# Fitting a minibinder to trafficking protein particle complex subunit 5

The binder covers a helical surface of metazoan trafficking protein particle complex subunit 5, where aromatic and aliphatic side chains lie among polar and charged ones. Every structure here is computed, and every verdict on binding comes from a prediction rather than a measurement.

Target sequence: MIKLNHIIFYFYYLFQVNVATFALLFSEIVQYCQNRVYSVSELQTKLSDMGRHVGNHYLDLLFVREKGYRRETKLINMLLFIKNNFWKTLFGREADRLEHSNDDERTYYIIETEHLVNRYISVPKDKGKLNCAAFTAGIIEAVLNGSNFPCKVTAHWHKGTTFMIEFDESVITRDKMVEGK

Starting binder, 68 residues: MREVVRRLEREVDRLIEELSDDDDDDDDGTDIFFQLISYQLEYLGEEDDDPEVERIAEKLIRFLEKRR

This is the structural model for those sequences.
Amino acid sequence: MIKLNHIIFYFYYLFQVNVATFALLFSEIVQYCQNRVYSVSELQTKLSDMGRHVGNHYLDLLFVREKGYRRETKLINMLLFIKNNFWKTLFGREADRLEHSNDDERTYYIIETEHLVNRYISVPKDKGKLNCAAFTAGIIEAVLNGSNFPCKVTAHWHKGTTFMIEFDESVITRDKMVEGK
Amino acid sequence: MREVVRRLEREVDRLIEELSDDDDDDDDGTDIFFQLISYQLEYLGEEDDDPEVERIAEKLIRFLEKRR
Repeated sequence: MIKLNHIIFYFYYLFQVNVATFALLFSEIVQYCQNRVYSVSELQTKLSDMGRHVGNHYLDLLFVREKGYRRETKLINMLLFIKNNFWKTLFGREADRLEHSNDDERTYYIIETEHLVNRYISVPKDKGKLNCAAFTAGIIEAVLNGSNFPCKVTAHWHKGTTFMIEFDESVITRDKMVEGK
Repeated sequence: MREVVRRLEREVDRLIEELSDDDDDDDDGTDIFFQLISYQLEYLGEEDDDPEVERIAEKLIRFLEKRR
């Protein structure tokens, strides 16, 4: 009898090996992008644009590989899918936290103490505000937009890395109608 | 500029060799990560009009397709 914990542990170990290889390639990609822009802001925009391209392809991959994948209609279920299933597929584990903004009902946060794309990249002091998680923000944005949850997603240095997800007002309005009937 | 592209190709070639030495590979998790790399390179080759990067992307894409 094989316990589920042993299978999960073995899969997690294999993921960590592949993560190191990904990080090496990603760091070269970041250097490539860096040589073609003039500022940290432009670099983060380019990484986010690349992330949106990747996210559009990943959404197609979801429909092909996840035969049982259902398009979520409730906002909280879609956000939990991102935090748990989406994150686990891409990064081997669930994101640390999902929070709702106290100040803006359209805004949610996904929080990670140490995000994978930043783990193996040394940021030079003259580029000290660069957050390569702008790439991941682009992926999240493309997946949410393609799933009919229009939003903007940005990455910030806060509690590690925080992905700020700002939904269009129509998403909130639609969600209240689905919930309340 | 060209030195970064050469390093990038070296890393892709190393990846292809590492995966080619694996005779029994049903690891979908590994292929997903390297498909994400191929999508990144495809984007850059097109957006920056960089045929060297585009060629590197095609090389990786063709390799990943053969593994299926």

Mutations are always in the binder. Each mutant is built on, and compared with, the current lead, initially the starting design.

## L8I and G29T

Problem: L8 grazes target L25, E28 and I29, while G29 makes no steady contact. Is predicted binding better or worse with these mutations?

Solution: Better, so both are carried forward. I8 rests against target E28, and T29 makes no steady contact. Binder I32 shifts from target R65 to T89, and binder L36 reaches target L90, suggesting that the second helix settles differently.

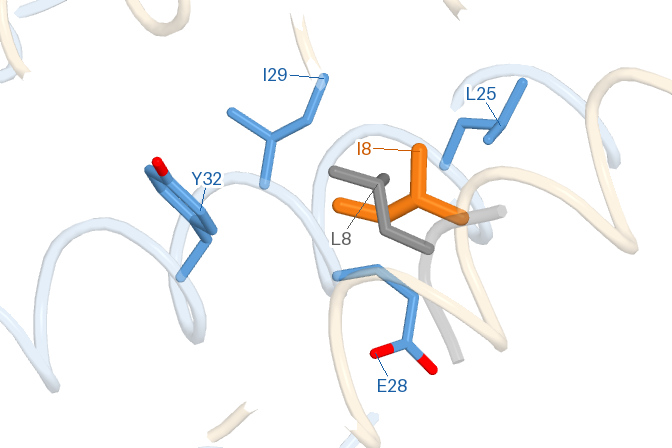
L8I near target L25, E28, I29 and Y32, with the old side chain gray, the new one orange and target residues blue. Each close-up shows one of several predicted models, with close polar atoms joined by dashes; the text follows the consensus of the predictions, so the two can differ.

## F33M and L41F

Problem: F33 lies against target F22, and L41 against target I29. Does this pair weaken or strengthen the predicted grip?

Solution: It weakens it. M33 touches target N18 instead, while F41 still meets I29. Losing the nonpolar contact with F22 may matter, as may the extra bulk at 41.

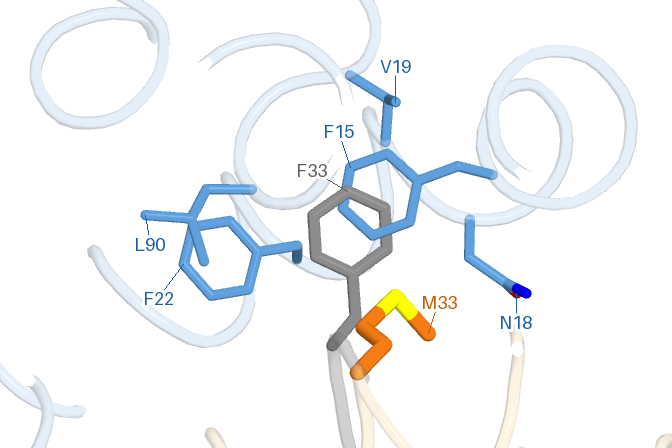
F33M near target F15, N18, V19, F22 and L90.

## L15Y and V53I

Problem: L15 touches target T21 and L25, and V53 touches target Y32. Would these mutations be worth keeping for binding?

Solution: No, predicted binding declines sharply. No reliable pose emerges. Both side chains grow, so crowding is possible, but the cause is unresolved.

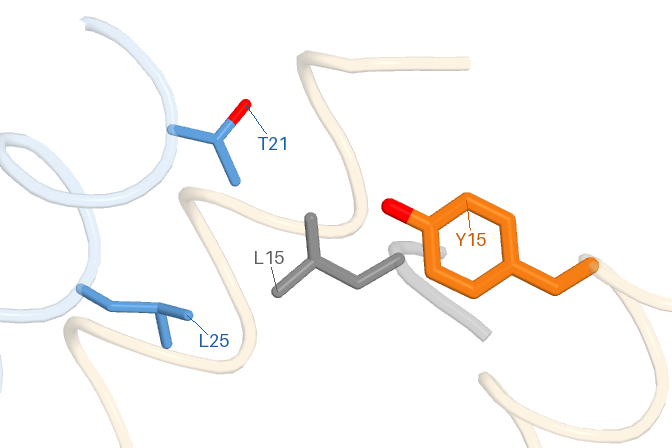
L15Y overlaid on the earlier pose, near target T21 and L25.

## T30S and D48N

Problem: T30 touches target N18, and D48 forms salt bridges with target R36 and K46. Does this mutant have better predicted affinity?

Solution: No, far poorer. S30 hydrogen-bonds to N18, and N48 lies against target Y32 and R36. Neutral asparagine cannot form the salt bridges, a likely cost, and contacts with target V54, T89 and L90 also slip.

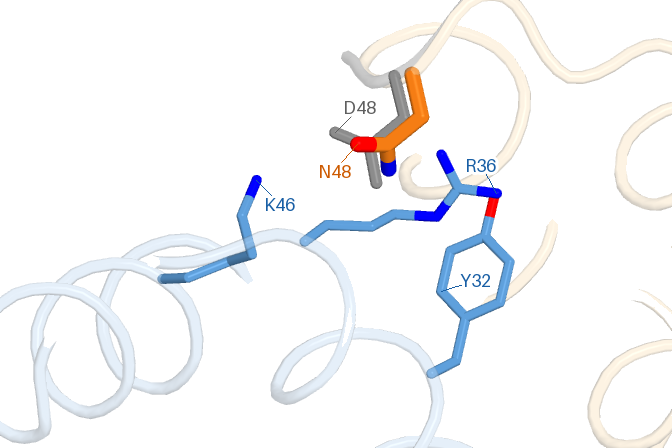
D48N near target Y32, R36 and K46.

## V4W and T30H

Problem: V4 sits against target Q31 and Y32, and T30 against target N18. Do these larger residues leave predicted binding better or worse?

Solution: Worse. W4 touches target E28 and Y32 and hydrogen-bonds to the E28 backbone, while H30 hydrogen-bonds to N18. Binder L15 loses target T21, so the bulk may displace the first helix.

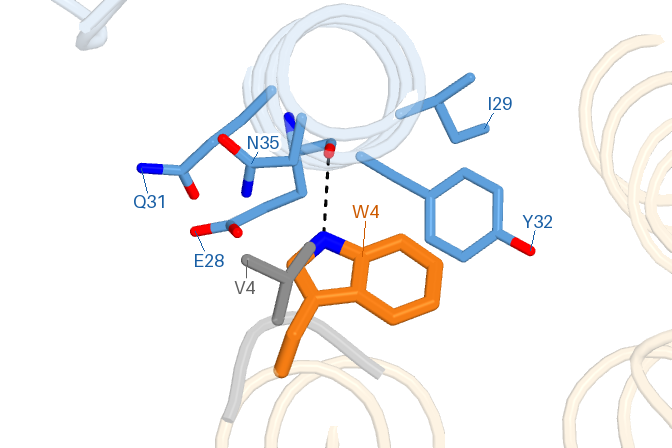
V4W near target E28, Q31 and Y32.

## F34S and L41F

Problem: F34 rests on target T21, and L41 on target I29. Does the modelled grip weaken or strengthen?

Solution: It weakens greatly, with no dependable pose. L41F fared less badly alongside F33M, hinting that removing the ring at 34 adds to the damage.

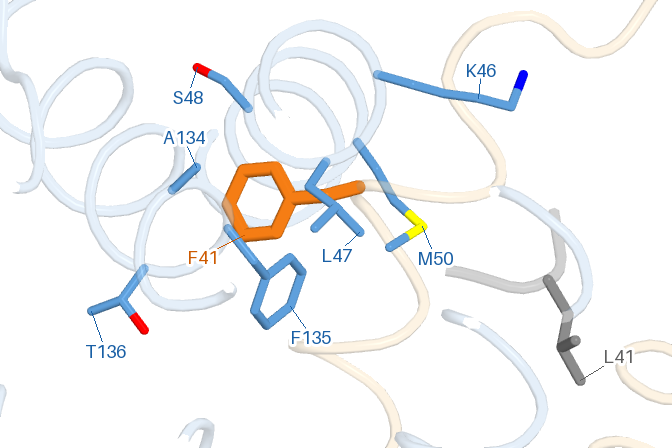
L41F overlaid on the earlier pose, with target K46, M50 and F135.

## Y39F and L44Y

Problem: Y39 touches target V54 and H57, while L44 nestles among target Y32, C33 and M50. Is this pair worth adopting?

Solution: No, computed binding falls steeply and the pose is uncertain. Tyrosine may be too large for the leucine's niche, though the lost hydroxyl at 39 could also count.

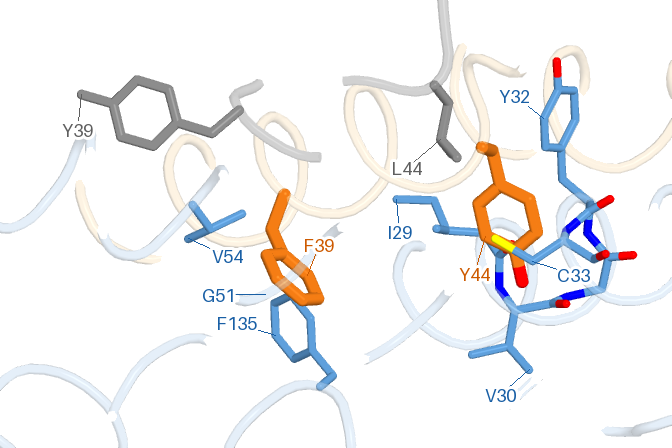
L44Y and Y39F overlaid on the earlier pose, near target Y32, C33 and V54.

## Y39L and D48N

Problem: Y39 contacts target V54 and H57, and D48 pairs with target R36 and K46. Does predicted affinity improve?

Solution: No, it is poorer. L39 keeps both neighbours, but N48 again gives up the salt bridges, and binder E42 loses a hydrogen bond to target H53. Two setbacks with D48N suggest that the charge matters.

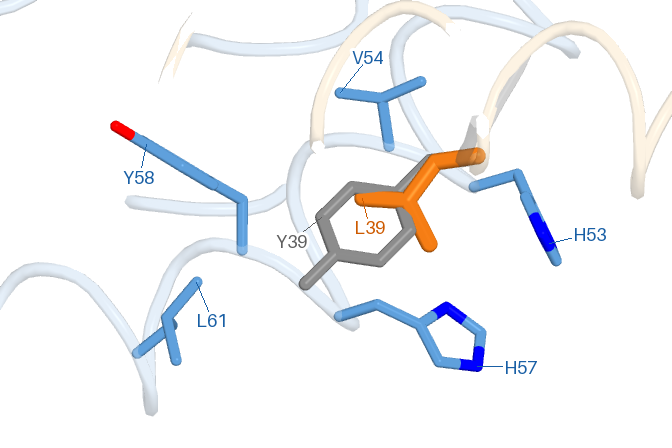
Y39L near target H53, V54 and H57.

## I32P and Y39N

Problem: I32 leans on target Y58 and T89, and Y39 on target V54 and H57. Is the mutant predicted to bind better or worse?

Solution: Far worse, with no credible pose. Proline lacks a backbone amide hydrogen and may distort the helix, while asparagine offers V54 little nonpolar surface.

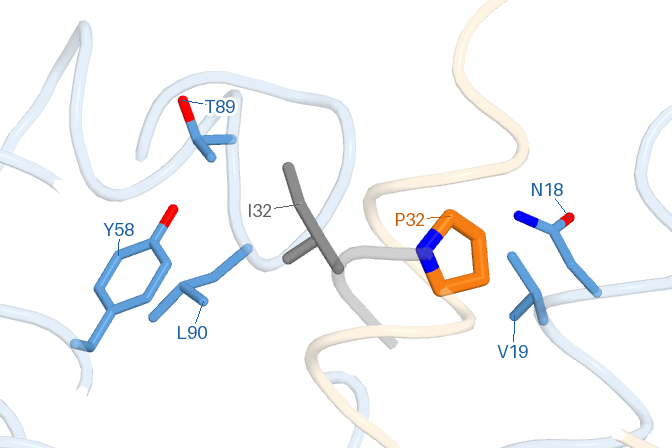
I32P overlaid on the earlier pose, near target Y58, T89 and L90.

## Y39D and D50E

Problem: Y39 covers target V54 and H57. D50 hydrogen-bonds to target Y32 and forms a salt bridge with target R36. What happens to the predicted grip?

Solution: It weakens greatly, and the binder cannot be placed reliably. A charge beside V54 is probably costly, and the longer glutamate may misalign the loop's polar contacts.

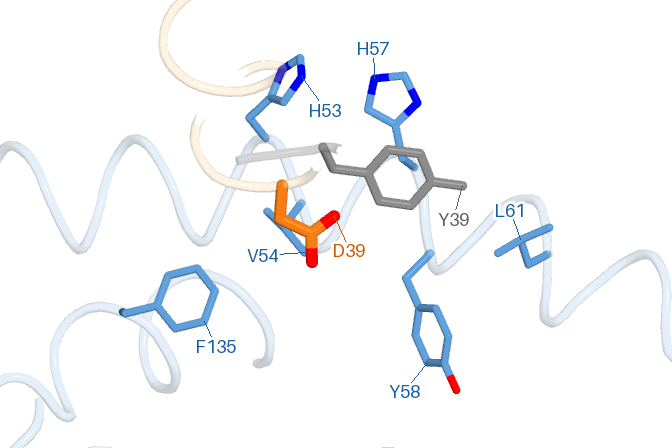
Y39D overlaid on the earlier pose, near target H53, V54 and H57.

## E17R and Q40M

Problem: E17 has no steady target contact, while Q40 reaches target I29, M50 and F135. Are these mutations worth keeping?

Solution: Yes, predicted binding improves, and both join the current lead. M40 retains those neighbours and adds target F22 and F26. Flexible, nonpolar methionine plausibly suits this greasy pocket better than an amide does. R17 makes no steady contact, though it could contribute indirectly.

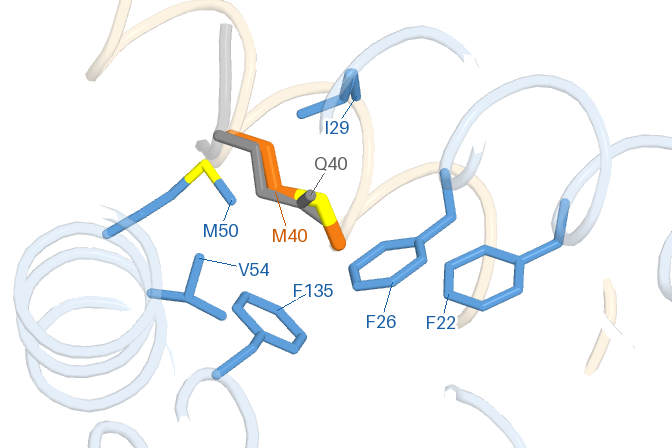
Q40M among target F22, F26, I29, M50 and F135.

## L41T and Y43F

Problem: L41 touches target I29, and Y43 lies along target D49, M50 and H53. Does this pair give better computed affinity?

Solution: No, much poorer. F43 keeps its neighbours, but T41 loses I29. Threonine may be too short and polar here, although the missing hydroxyl at 43 could share the blame.

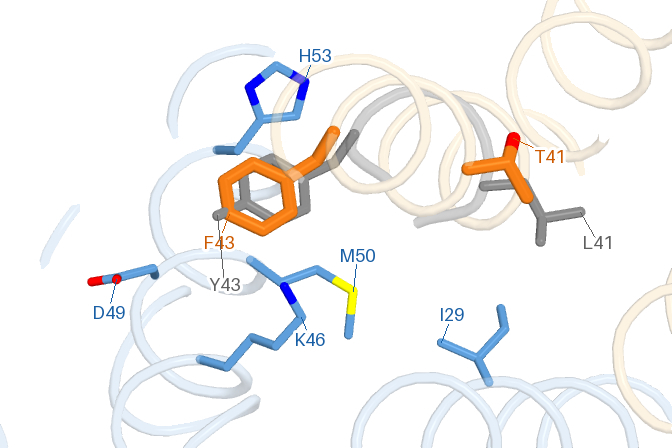
Y43F and L41T near target I29, D49, M50 and H53.

## L44A and D50N

Problem: L44 contacts target Y32, C33 and M50, while D50 bonds with target Y32 and R36. Is modelled binding better or worse?

Solution: Worse. A44 reaches only Y32, and N50 keeps its hydrogen bond but loses the salt bridge to R36. Either loss could explain the decline.

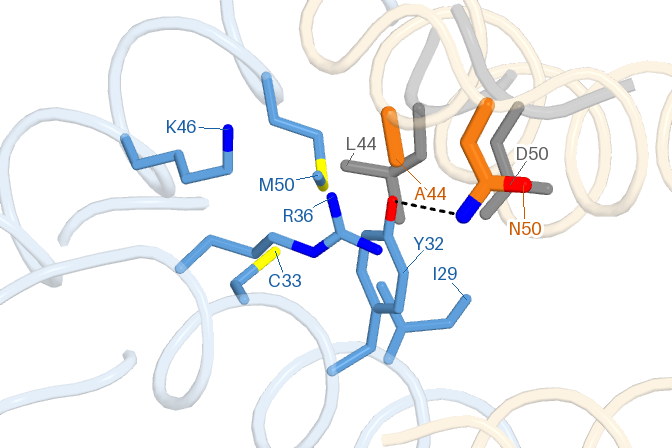
L44A and D50N near target Y32, C33, R36 and M50.

## F33L and L36Q

Problem: F33 touches target V19 and F22, and L36 touches target L90. Do these mutations weaken or strengthen the predicted grip?

Solution: They strengthen it, and both are carried forward. L33 keeps V19 and F22, unlike the earlier methionine, and adds target N18. Q36 lies against target F22, V54, Y58 and L90, hydrogen-bonding to the L90 backbone. Binder Q36 and I32 also make backbone hydrogen bonds with Y58. Glutamine probably fits because its amide finds a partner.

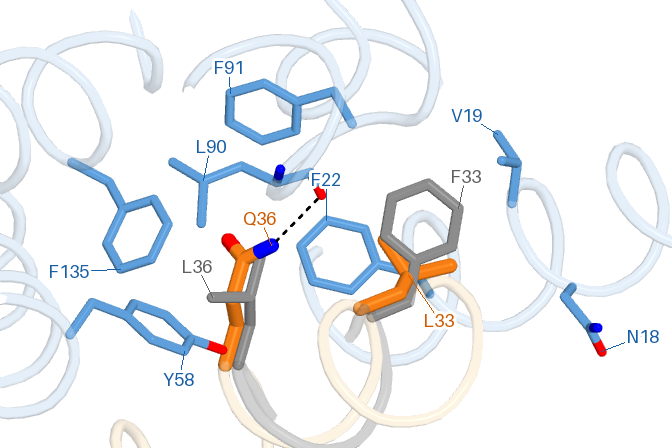
L36Q and F33L near target V19, F22, Y58 and L90.

## D25L and I32S

Problem: D25 has no steady contact. I32 touches target Y58, L61 and T89, with a backbone hydrogen bond to Y58. Is this pair worth adopting?

Solution: Not especially; predicted binding barely changes, so the current lead stands. L25 of the binder reaches target F11. S32 adds hydrogen bonds to Y58 and the T89 backbone but loses L61, and binder Q36 loses its bond to Y58. Gains and losses may cancel.

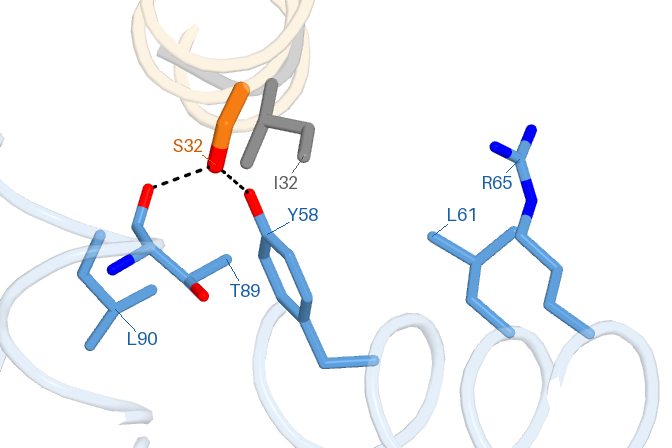
I32S near target Y58, L61 and T89.

## D26I and I32Y

Problem: D26 has no steady contact, and I32 sits against target Y58, L61 and T89. Does this mutant have better predicted affinity?

Solution: No, about equal, and neither mutation is kept. I26 makes no steady contact. Y32 of the binder preserves the backbone bond to Y58 and trades target L61 for R65, suggesting that this position accepts varied side chains.

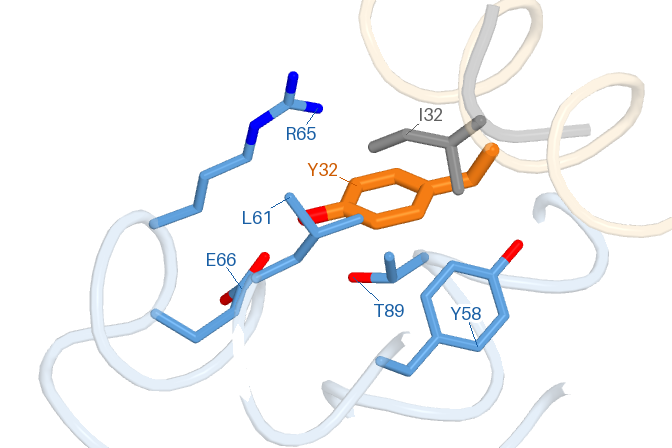
I32Y near target Y58, L61, R65 and T89.

## What this target wants

The best design carries L8I, E17R, G29T, F33L, L36Q and Q40M. It is predicted to bind far better than the start, with a confidently modelled interface.

Final sequence: MREVVRRIEREVDRLIRELSDDDDDDDDTTDILFQQISYMLEYLGEEDDDPEVERIAEKLIRFLEKRR

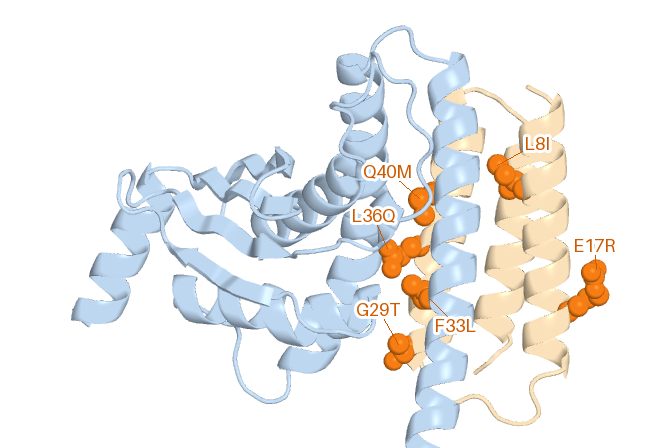
The final complex, with the target pale blue, the binder pale orange and side chains that differ from the start as orange spheres.

Because mutations came in pairs, single-position preferences are inferences. The predictions favor a largely nonpolar face on the binder's second helix: leucine at 33 and isoleucine at 37 against target F22, methionine at 40 reaching target F26 and F135, and leucines at 41 and 44 against target I29 and C33, respectively. They also favor retaining binder F34, Y39 and Y43.

Polar residues are favored where they have partners: glutamine at 36 for the target L90 backbone, and aspartates at 48 and 50 for target K46 and R36. On the first helix, compact nonpolar residues at 4 and 8 suit the surface around target E28 and Y32.

The predictions argue against neutralizing those aspartates, resizing 41 or 44, adding bulk at 4, 15 or 53, and placing small polar residues at 34 or 39. Position 32 appears to tolerate serine or tyrosine, but proline is best avoided.